Designing a nanobody against a RelE family toxin

The target is a type II toxin-antitoxin system RelE family toxin from Peptostreptococcaceae.

Target sequence: MTERPGEKTSTKCEVELTKYAIEDLENLPDEILDEVETYLDKLEDNMYLGLPLYNRKDYKLKGCRKIYIGDRTYRIVYQVIQEKVYVTEIGEVQEEVANIARVVSIGLRENKIAYKNAHERIAASKVDEADNKDE

Starting nanobody, numbered sequentially along the chain: EVQLVESGGGTVQPGGSLRLSCEVSGTISRYYVHGWDRQAPGKQRELVATIGSRGSTDYADSVKGRFAISRDKDKNTVYLEMNNLKPEDTAVYYCDVRELNFEKRRVDRSWGQGTQVTVSS

Modelled complex:
Amino acid sequence: MTERPGEKTSTKCEVELTKYAIEDLENLPDEILDEVETYLDKLEDNMYLGLPLYNRKDYKLKGCRKIYIGDRTYRIVYQVIQEKVYVTEIGEVQEEVANIARVVSIGLRENKIAYKNAHERIAASKVDEADNKDE
Amino acid sequence: EVQLVESGGGTVQPGGSLRLSCEVSGTISRYYVHGWDRQAPGKQRELVATIGSRGSTDYADSVKGRFAISRDKDKNTVYLEMNNLKPEDTAVYYCDVRELNFEKRRVDRSWGQGTQVTVSS
């Protein structure tokens, strides 16, 4: 995107891992864990580091990105989240944007495993908003 | 080292409510997730709810809509509000944290001692 202003070229973000992403890491080889650490540090400096993902018939991942690791054997899948937050400064409310990269899956590339896991995990997190009414 | 101390358990009637608290002390890694697990007698431990460092939450299907996890960063305390309690919610509830420890190349898990919740008429 060639029209990003200098203020919108800030790519720094806070990196958050879901419980699923942490669980994915428990069984990875040591060298893959080293790469994950490296790429999480880079991701903090550039939330657009990964390649964009899209909605497909089998999974809906628009707004997510992927990073290949382990000589392209594994993928890190993360959501790009930009939240409006309101802060008070000298008696005035100011609008700021919080940039978050939320890692939802780290898994094997083959058979789209990381993508399907990310899709299911994101869907599970959002669907409960509709059915929370009780007596 | 992270230390977790649960409180707020007790006995309630079906339909009642409880609020569990987990006081967190010590140094936590840069990447972590807080959570609550529970274990009923004779059953396997199950994950109940989690909250990430930026406040993202996730719940087991059995408690969705009834339980709410939250965190007060100023008090370094994680809460589990439990509403519309049922007899099947009877269990020991454990506060936990999962941390990435890249230096040791592992995920560290810490638990509290647990607090008993009993739902009976």

All structures, and the effect of every substitution, are computed predictions rather than measurements.

Round 1 applies p.Ser53Lys + p.Arg109His to the starting design, which serves as the reference, and predicted binding is essentially unchanged. In CDR2, Ser53 only grazes target Val15 and Glu16, whereas lysine forms a salt bridge with target Glu14. In CDR3, histidine gives up the salt bridge from Arg109 to target Glu26. Gain and loss may cancel, or both may be minor. Neither substitution is kept.

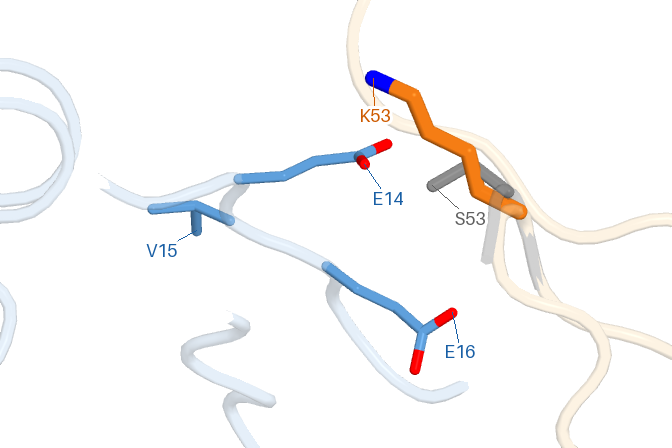
The p.Ser53Lys site, with the old side chain in gray, the new one in orange and target Glu14, Val15 and Glu16 in blue. Each close-up shows one of several predicted models, with close polar atoms joined by dashes; only those that persist from model to model count as bonds in the text.

Round 2, p.Val33Ser + p.Phe102Arg, is predicted to impair binding severely. In the reference, Val33 of CDR1 rests against target Thr18, Lys19 and Ile22, and Phe102 of CDR3 lies on the target's helical Val36, Glu37 and Leu40. The variant cannot be placed reliably on the target. Polar or charged groups probably suit these partly hydrophobic patches poorly, although either substitution could be responsible.

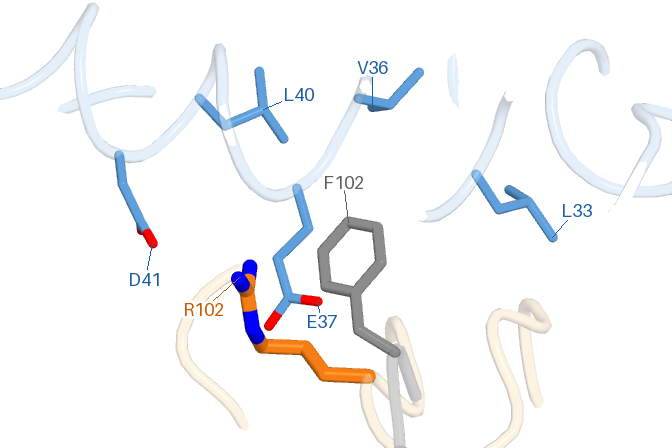
The p.Phe102Arg site beside target Leu33, Val36, Glu37 and Leu40, with the variant superimposed on the reference pose.

Round 3 tests p.Ser53Trp + p.Arg98Ala, and the predicted effect is negative. Tryptophan covers target Val15 and Glu16 and hydrogen bonds to the Val15 backbone, while position 98 in CDR3 has only marginal contacts before and after. Binder Arg109 gains a salt bridge to target Glu23, but binder Ser56 leaves target Arg102 and binder Asp58 loses its hydrogen bond to target Tyr20. The new contacts may come at the expense of the fit along CDR2.

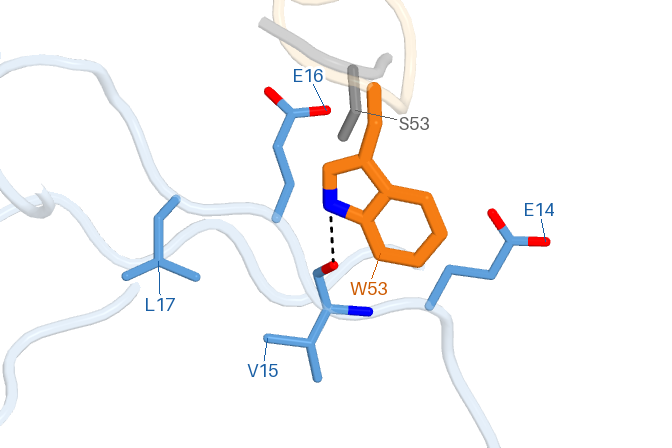
The p.Ser53Trp site with target Glu14, Val15, Glu16 and Leu17.

In round 4, p.Gly52Ala is expected to leave affinity about the same. The added methyl group turns a glancing contact between CDR2 and target Glu16 into direct packing. There seems to be room for a small side chain but little reward for adding it, and the reference keeps glycine.

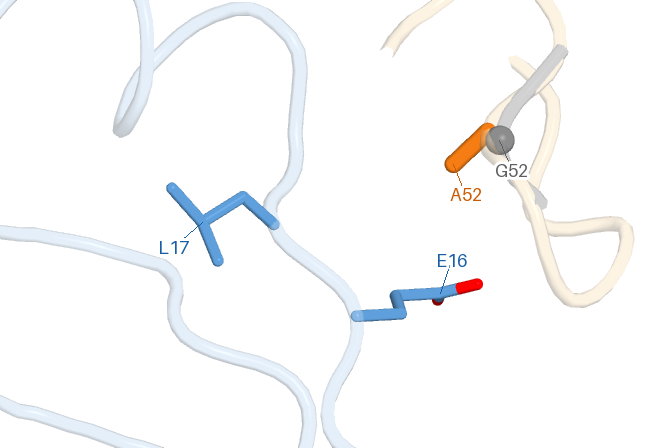
The p.Gly52Ala site next to target Glu16 and Leu17.

Round 5 introduces p.Ser56Gly, with a neutral predicted effect. This CDR2 serine hydrogen bonds to target Glu16 and leans on target Arg102. Without it, the backbones of binder residues 55 and 56 bond to Glu16, which may explain why the hydroxyl is dispensable. Elsewhere, binder Tyr31 gains a hydrogen bond to target Glu44, while some contacts with target Lys19, Tyr20 and Leu40 lapse. The reference stands.

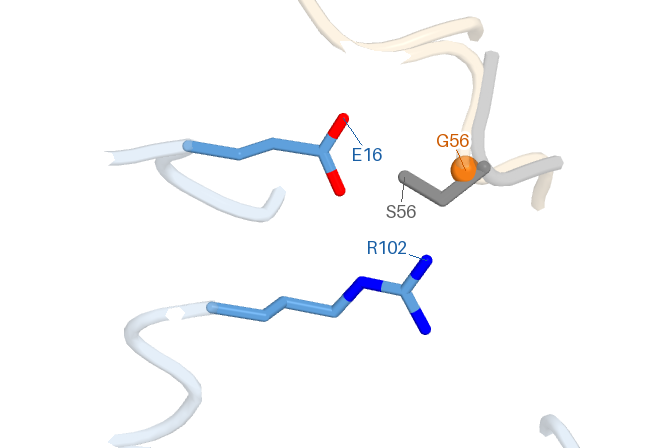
The p.Ser56Gly site with target Glu16 and Arg102.

Round 6, p.Gly52Phe + p.Val107Ile, is expected to reduce affinity greatly. Gly52 sits close to target Glu16, and Val107 of CDR3 fits against target Ile22 and Glu26. Both substitutions add bulk, and no dependable complex emerges. A phenyl ring may overfill a space that accepts alanine, but a contribution from the isoleucine cannot be excluded.

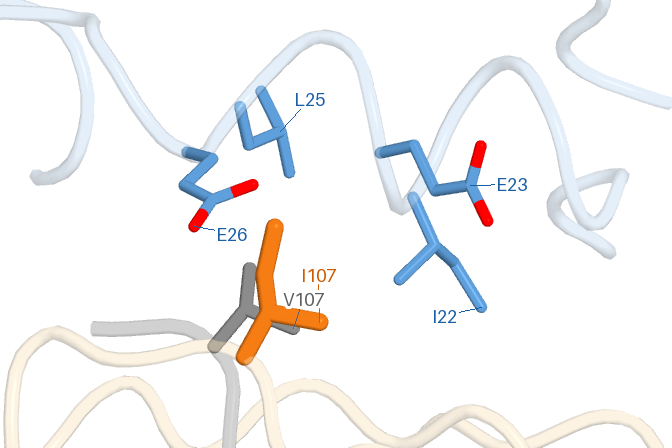
The p.Val107Ile site with target Ile22, Glu23, Leu25 and Glu26.

For p.Thr50Gln + p.Phe102Tyr in round 7, the predicted effect is strongly negative. Thr50 of CDR2 normally touches target Lys19, and Phe102 faces target Val36, Glu37 and Leu40. The variant's position is too uncertain to assign contacts. Glutamine may be too long, or the tyrosine hydroxyl may be costly to bury against a largely nonpolar surface.

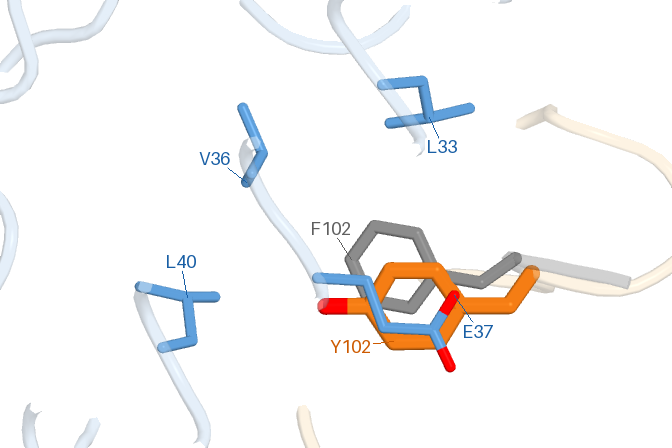
The p.Phe102Tyr site with target Leu33, Val36, Glu37 and Leu40.

Round 8, p.Arg54Leu + p.Ser56Asn, is predicted to improve binding. In CDR2, leucine gives up the salt bridge from Arg54 to target Glu14, retains packing against target Glu14, Glu16 and Ile100, and adds a hydrogen bond from its backbone to Glu16. Asparagine stays against target Arg102 but lacks serine's bond to Glu16. A compact hydrophobic residue may seat the loop on the target's strands better than a flexible arginine, although neither substitution is tested alone. Both enter the new reference.

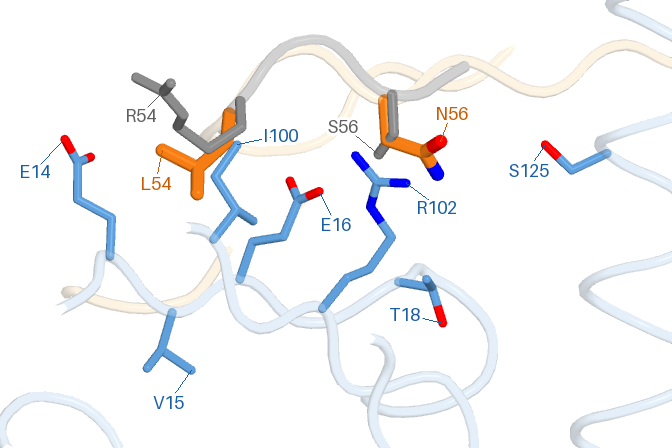
The p.Arg54Leu + p.Ser56Asn sites with target Glu14, Glu16, Ile100 and Arg102.

Round 9 tests p.Asn56Tyr + p.Arg105Ser, which is expected to reduce affinity. Tyrosine spreads across target Glu16, Ile81, Ile100 and Arg102 and hydrogen bonds to target Glu83. In CDR3, Arg105 had touched target Asp30 and formed a salt bridge with target Asp34, whereas serine offers only a hydrogen bond to Asp34. Binder Phe102 also slips off target Val36. The loss of positive charge beside an acidic patch may outweigh the tyrosine's wider reach.

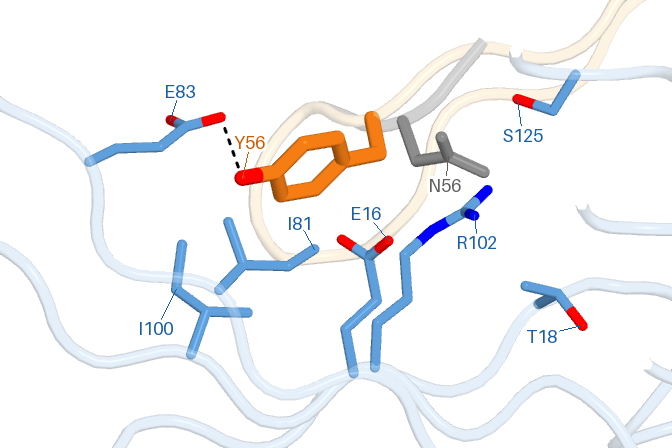
The p.Asn56Tyr site with target Glu16, Ile81, Glu83, Ile100 and Arg102.

In round 10, p.Ser53Phe + p.Phe102Asn is predicted to impair binding sharply. Phe53 reaches target Glu14. Asn102 touches target Glu37 and bonds to it through the binder backbone, but abandons target Val36 and Leu40. Binder Tyr31 gains hydrogen bonds to target Leu40 and Asp41, while binder Val33, Leu54 and Arg98 lose contacts with target Lys19, Glu14 and Glu23, respectively. New polar bonds seem a poor exchange for the lost hydrophobic packing.

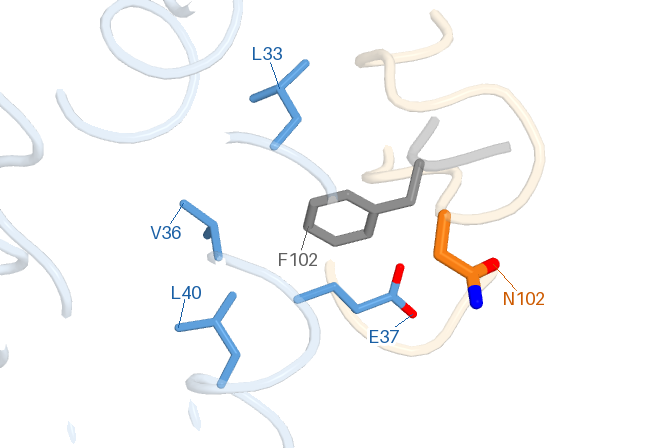
The p.Phe102Asn site with target Leu33, Val36, Glu37 and Leu40.

Round 11 brings p.Leu54Ile + p.Phe102Leu, and the predicted effect is large and negative. Isoleucine preserves the contacts of Leu54 and adds target Val15. Leu102 retains only target Glu37, losing Val36 and Leu40. Position 102 is therefore the likelier cause, which suggests that hydrophobicity alone is insufficient there and that the ring's size and shape matter.

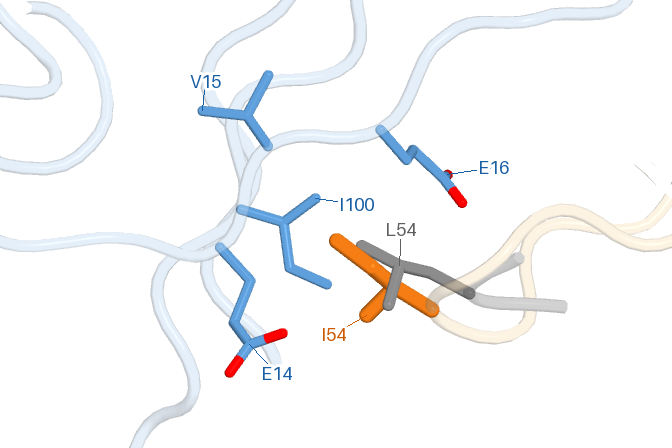
The p.Leu54Ile site with target Glu14, Val15, Glu16 and Ile100.

Round 12, p.Arg30Asp, is expected to reduce affinity. Arg30 in CDR1 forms salt bridges with target Asp41 and Glu44, while aspartate finds no lasting partner. A new hydrogen bond from binder Tyr31 to target Glu44 does not compensate. As a single substitution, this is fairly direct evidence that the acidic stretch of helix prefers a positive neighbor to a negative one.

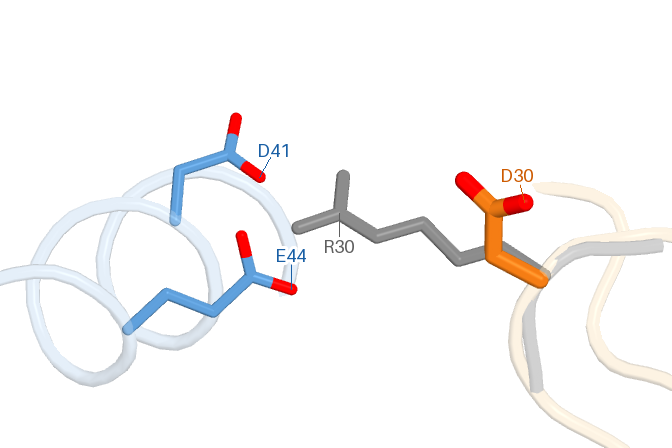
The p.Arg30Asp site with target Asp41 and Glu44.

With p.Tyr31Met + p.Tyr32Met in round 13, the predicted effect is strongly negative. In CDR1, Met31 meets target Val15, Leu17 and Leu40 just as tyrosine does, and position 32 still only brushes target Ile22. Binder Arg98 even gains packing on that isoleucine. The contacts do not explain the result, though the rigid aromatic rings may help shape the loop.

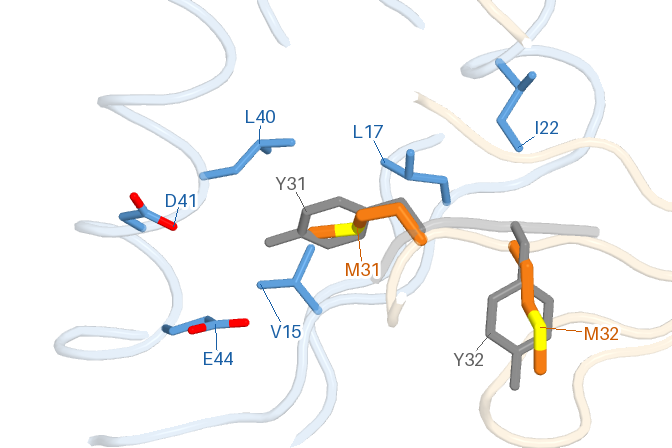
The p.Tyr31Met + p.Tyr32Met sites with target Val15, Leu17, Ile22 and Leu40.

Round 14 tests p.Val33Pro + p.Val107Ser, which is predicted to impair binding severely. Both valines touch target Ile22, with Val33 also meeting target Lys19 and Val107 meeting target Glu26. The variant has no trustworthy bound arrangement. Proline removes a backbone hydrogen bond donor and may distort CDR1, while serine probably removes useful nonpolar surface. The reference remains the design from round 8.

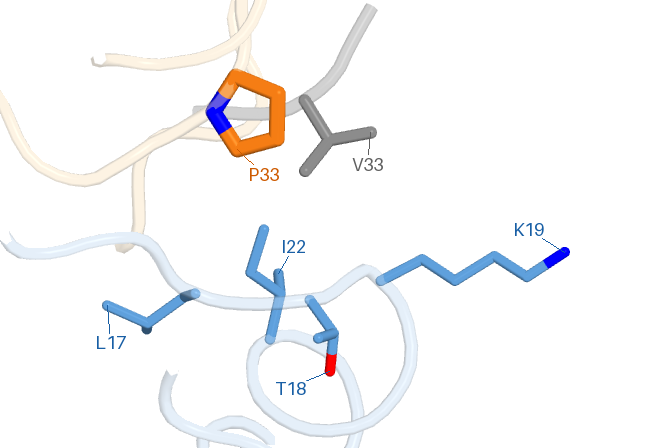
The p.Val33Pro site with target Leu17, Thr18, Lys19 and Ile22.

In round 15, p.Leu100Trp is expected to enhance affinity. Leu100 in CDR3 reaches only target Leu25, whereas the broad indole spans target Ile22, Leu25, Glu26 and Leu33, apparently covering a helical surface that leucine leaves underused. Binder Tyr31 loses contact with target Val15, but the backbones of binder Ser53, Gly55 and Asn56 gain hydrogen bonds to target Glu16, so some benefit may arise at a distance. The variant becomes the reference.

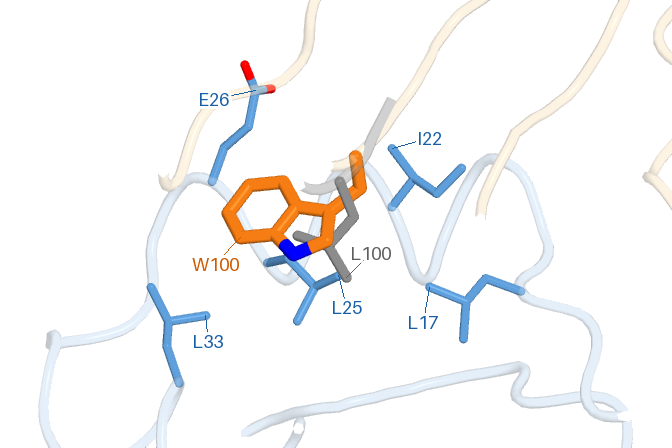
The p.Leu100Trp site with target Ile22, Leu25, Glu26 and Leu33.

Round 16, p.Gly52Asp, has a strongly negative predicted effect. Aspartate forms a salt bridge with target Arg102, but the backbone bonds from binder Ser53, Gly55 and Asn56 to target Glu16 disappear, with only a Ser53 side-chain bond in exchange. A carboxylate this close to Glu16 probably crowds and repels it. Together with the alanine and phenylalanine variants, this suggests that position 52 should be small and uncharged.

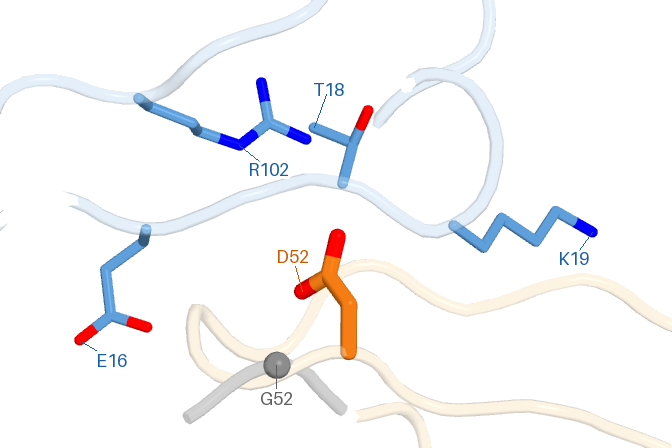
The p.Gly52Asp site with target Glu16, Thr18, Lys19 and Arg102.

Round 17 introduces p.Asp58Ile, and predicted binding hardly changes. Asp58 in CDR2 forms a salt bridge with target Lys19 and a hydrogen bond with target Tyr20, while isoleucine simply lies against both. Binder Thr50 also loses contact with Lys19, and binder Arg109 loses its salt bridge to target Glu26. Nonpolar packing may roughly offset these losses. The substitution is not kept.

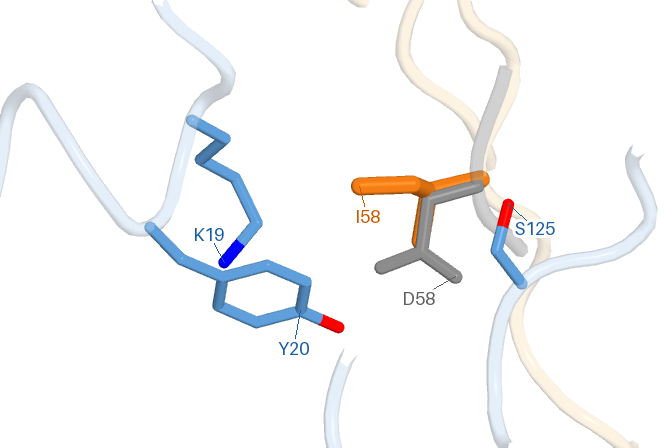
The p.Asp58Ile site with target Lys19, Tyr20 and Ser125.

The best design overall carries p.Arg54Leu + p.Ser56Asn + p.Leu100Trp. It is predicted to bind far better than the starting nanobody, and its interface is modelled with confidence.

Final sequence: EVQLVESGGGTVQPGGSLRLSCEVSGTISRYYVHGWDRQAPGKQRELVATIGSLGNTDYADSVKGRFAISRDKDKNTVYLEMNNLKPEDTAVYYCDVREWNFEKRRVDRSWGQGTQVTVSS

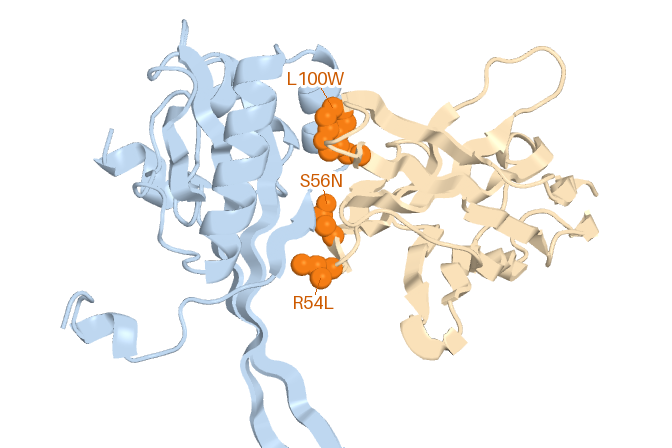
The final complex, with the target in pale blue, the binder in pale orange and side chains that differ from the start as orange spheres.

The predictions favor a binder that covers the target's hydrophobic helical surface with aromatic side chains. Tryptophan at binder position 100, over target Ile22, Leu25 and Leu33, is the one improvement traced to a single substitution. Phenylalanine is favored at 102, against target Val36 and Leu40, since every replacement fares far worse, though always alongside a second substitution. With the same caveat, the predictions favor keeping binder Tyr31, Tyr32, Val33 and Val107.

On the target's strands, they favor a CDR2 whose backbone hydrogen bonds to target Glu16, with glycine or alanine at 52 and the pairing of leucine at 54 with asparagine at 56. Positive charge is favored at binder position 30, facing target Asp41 and Glu44, and probably at 105, facing target Asp30 and Asp34, whereas the salt bridges of binder Asp58 and Arg109 appear replaceable. The changes to avoid are acidic residues at 30 or 52, probably bulky rings at 52 or 53, and trades of central hydrophobic packing for extra polar contacts.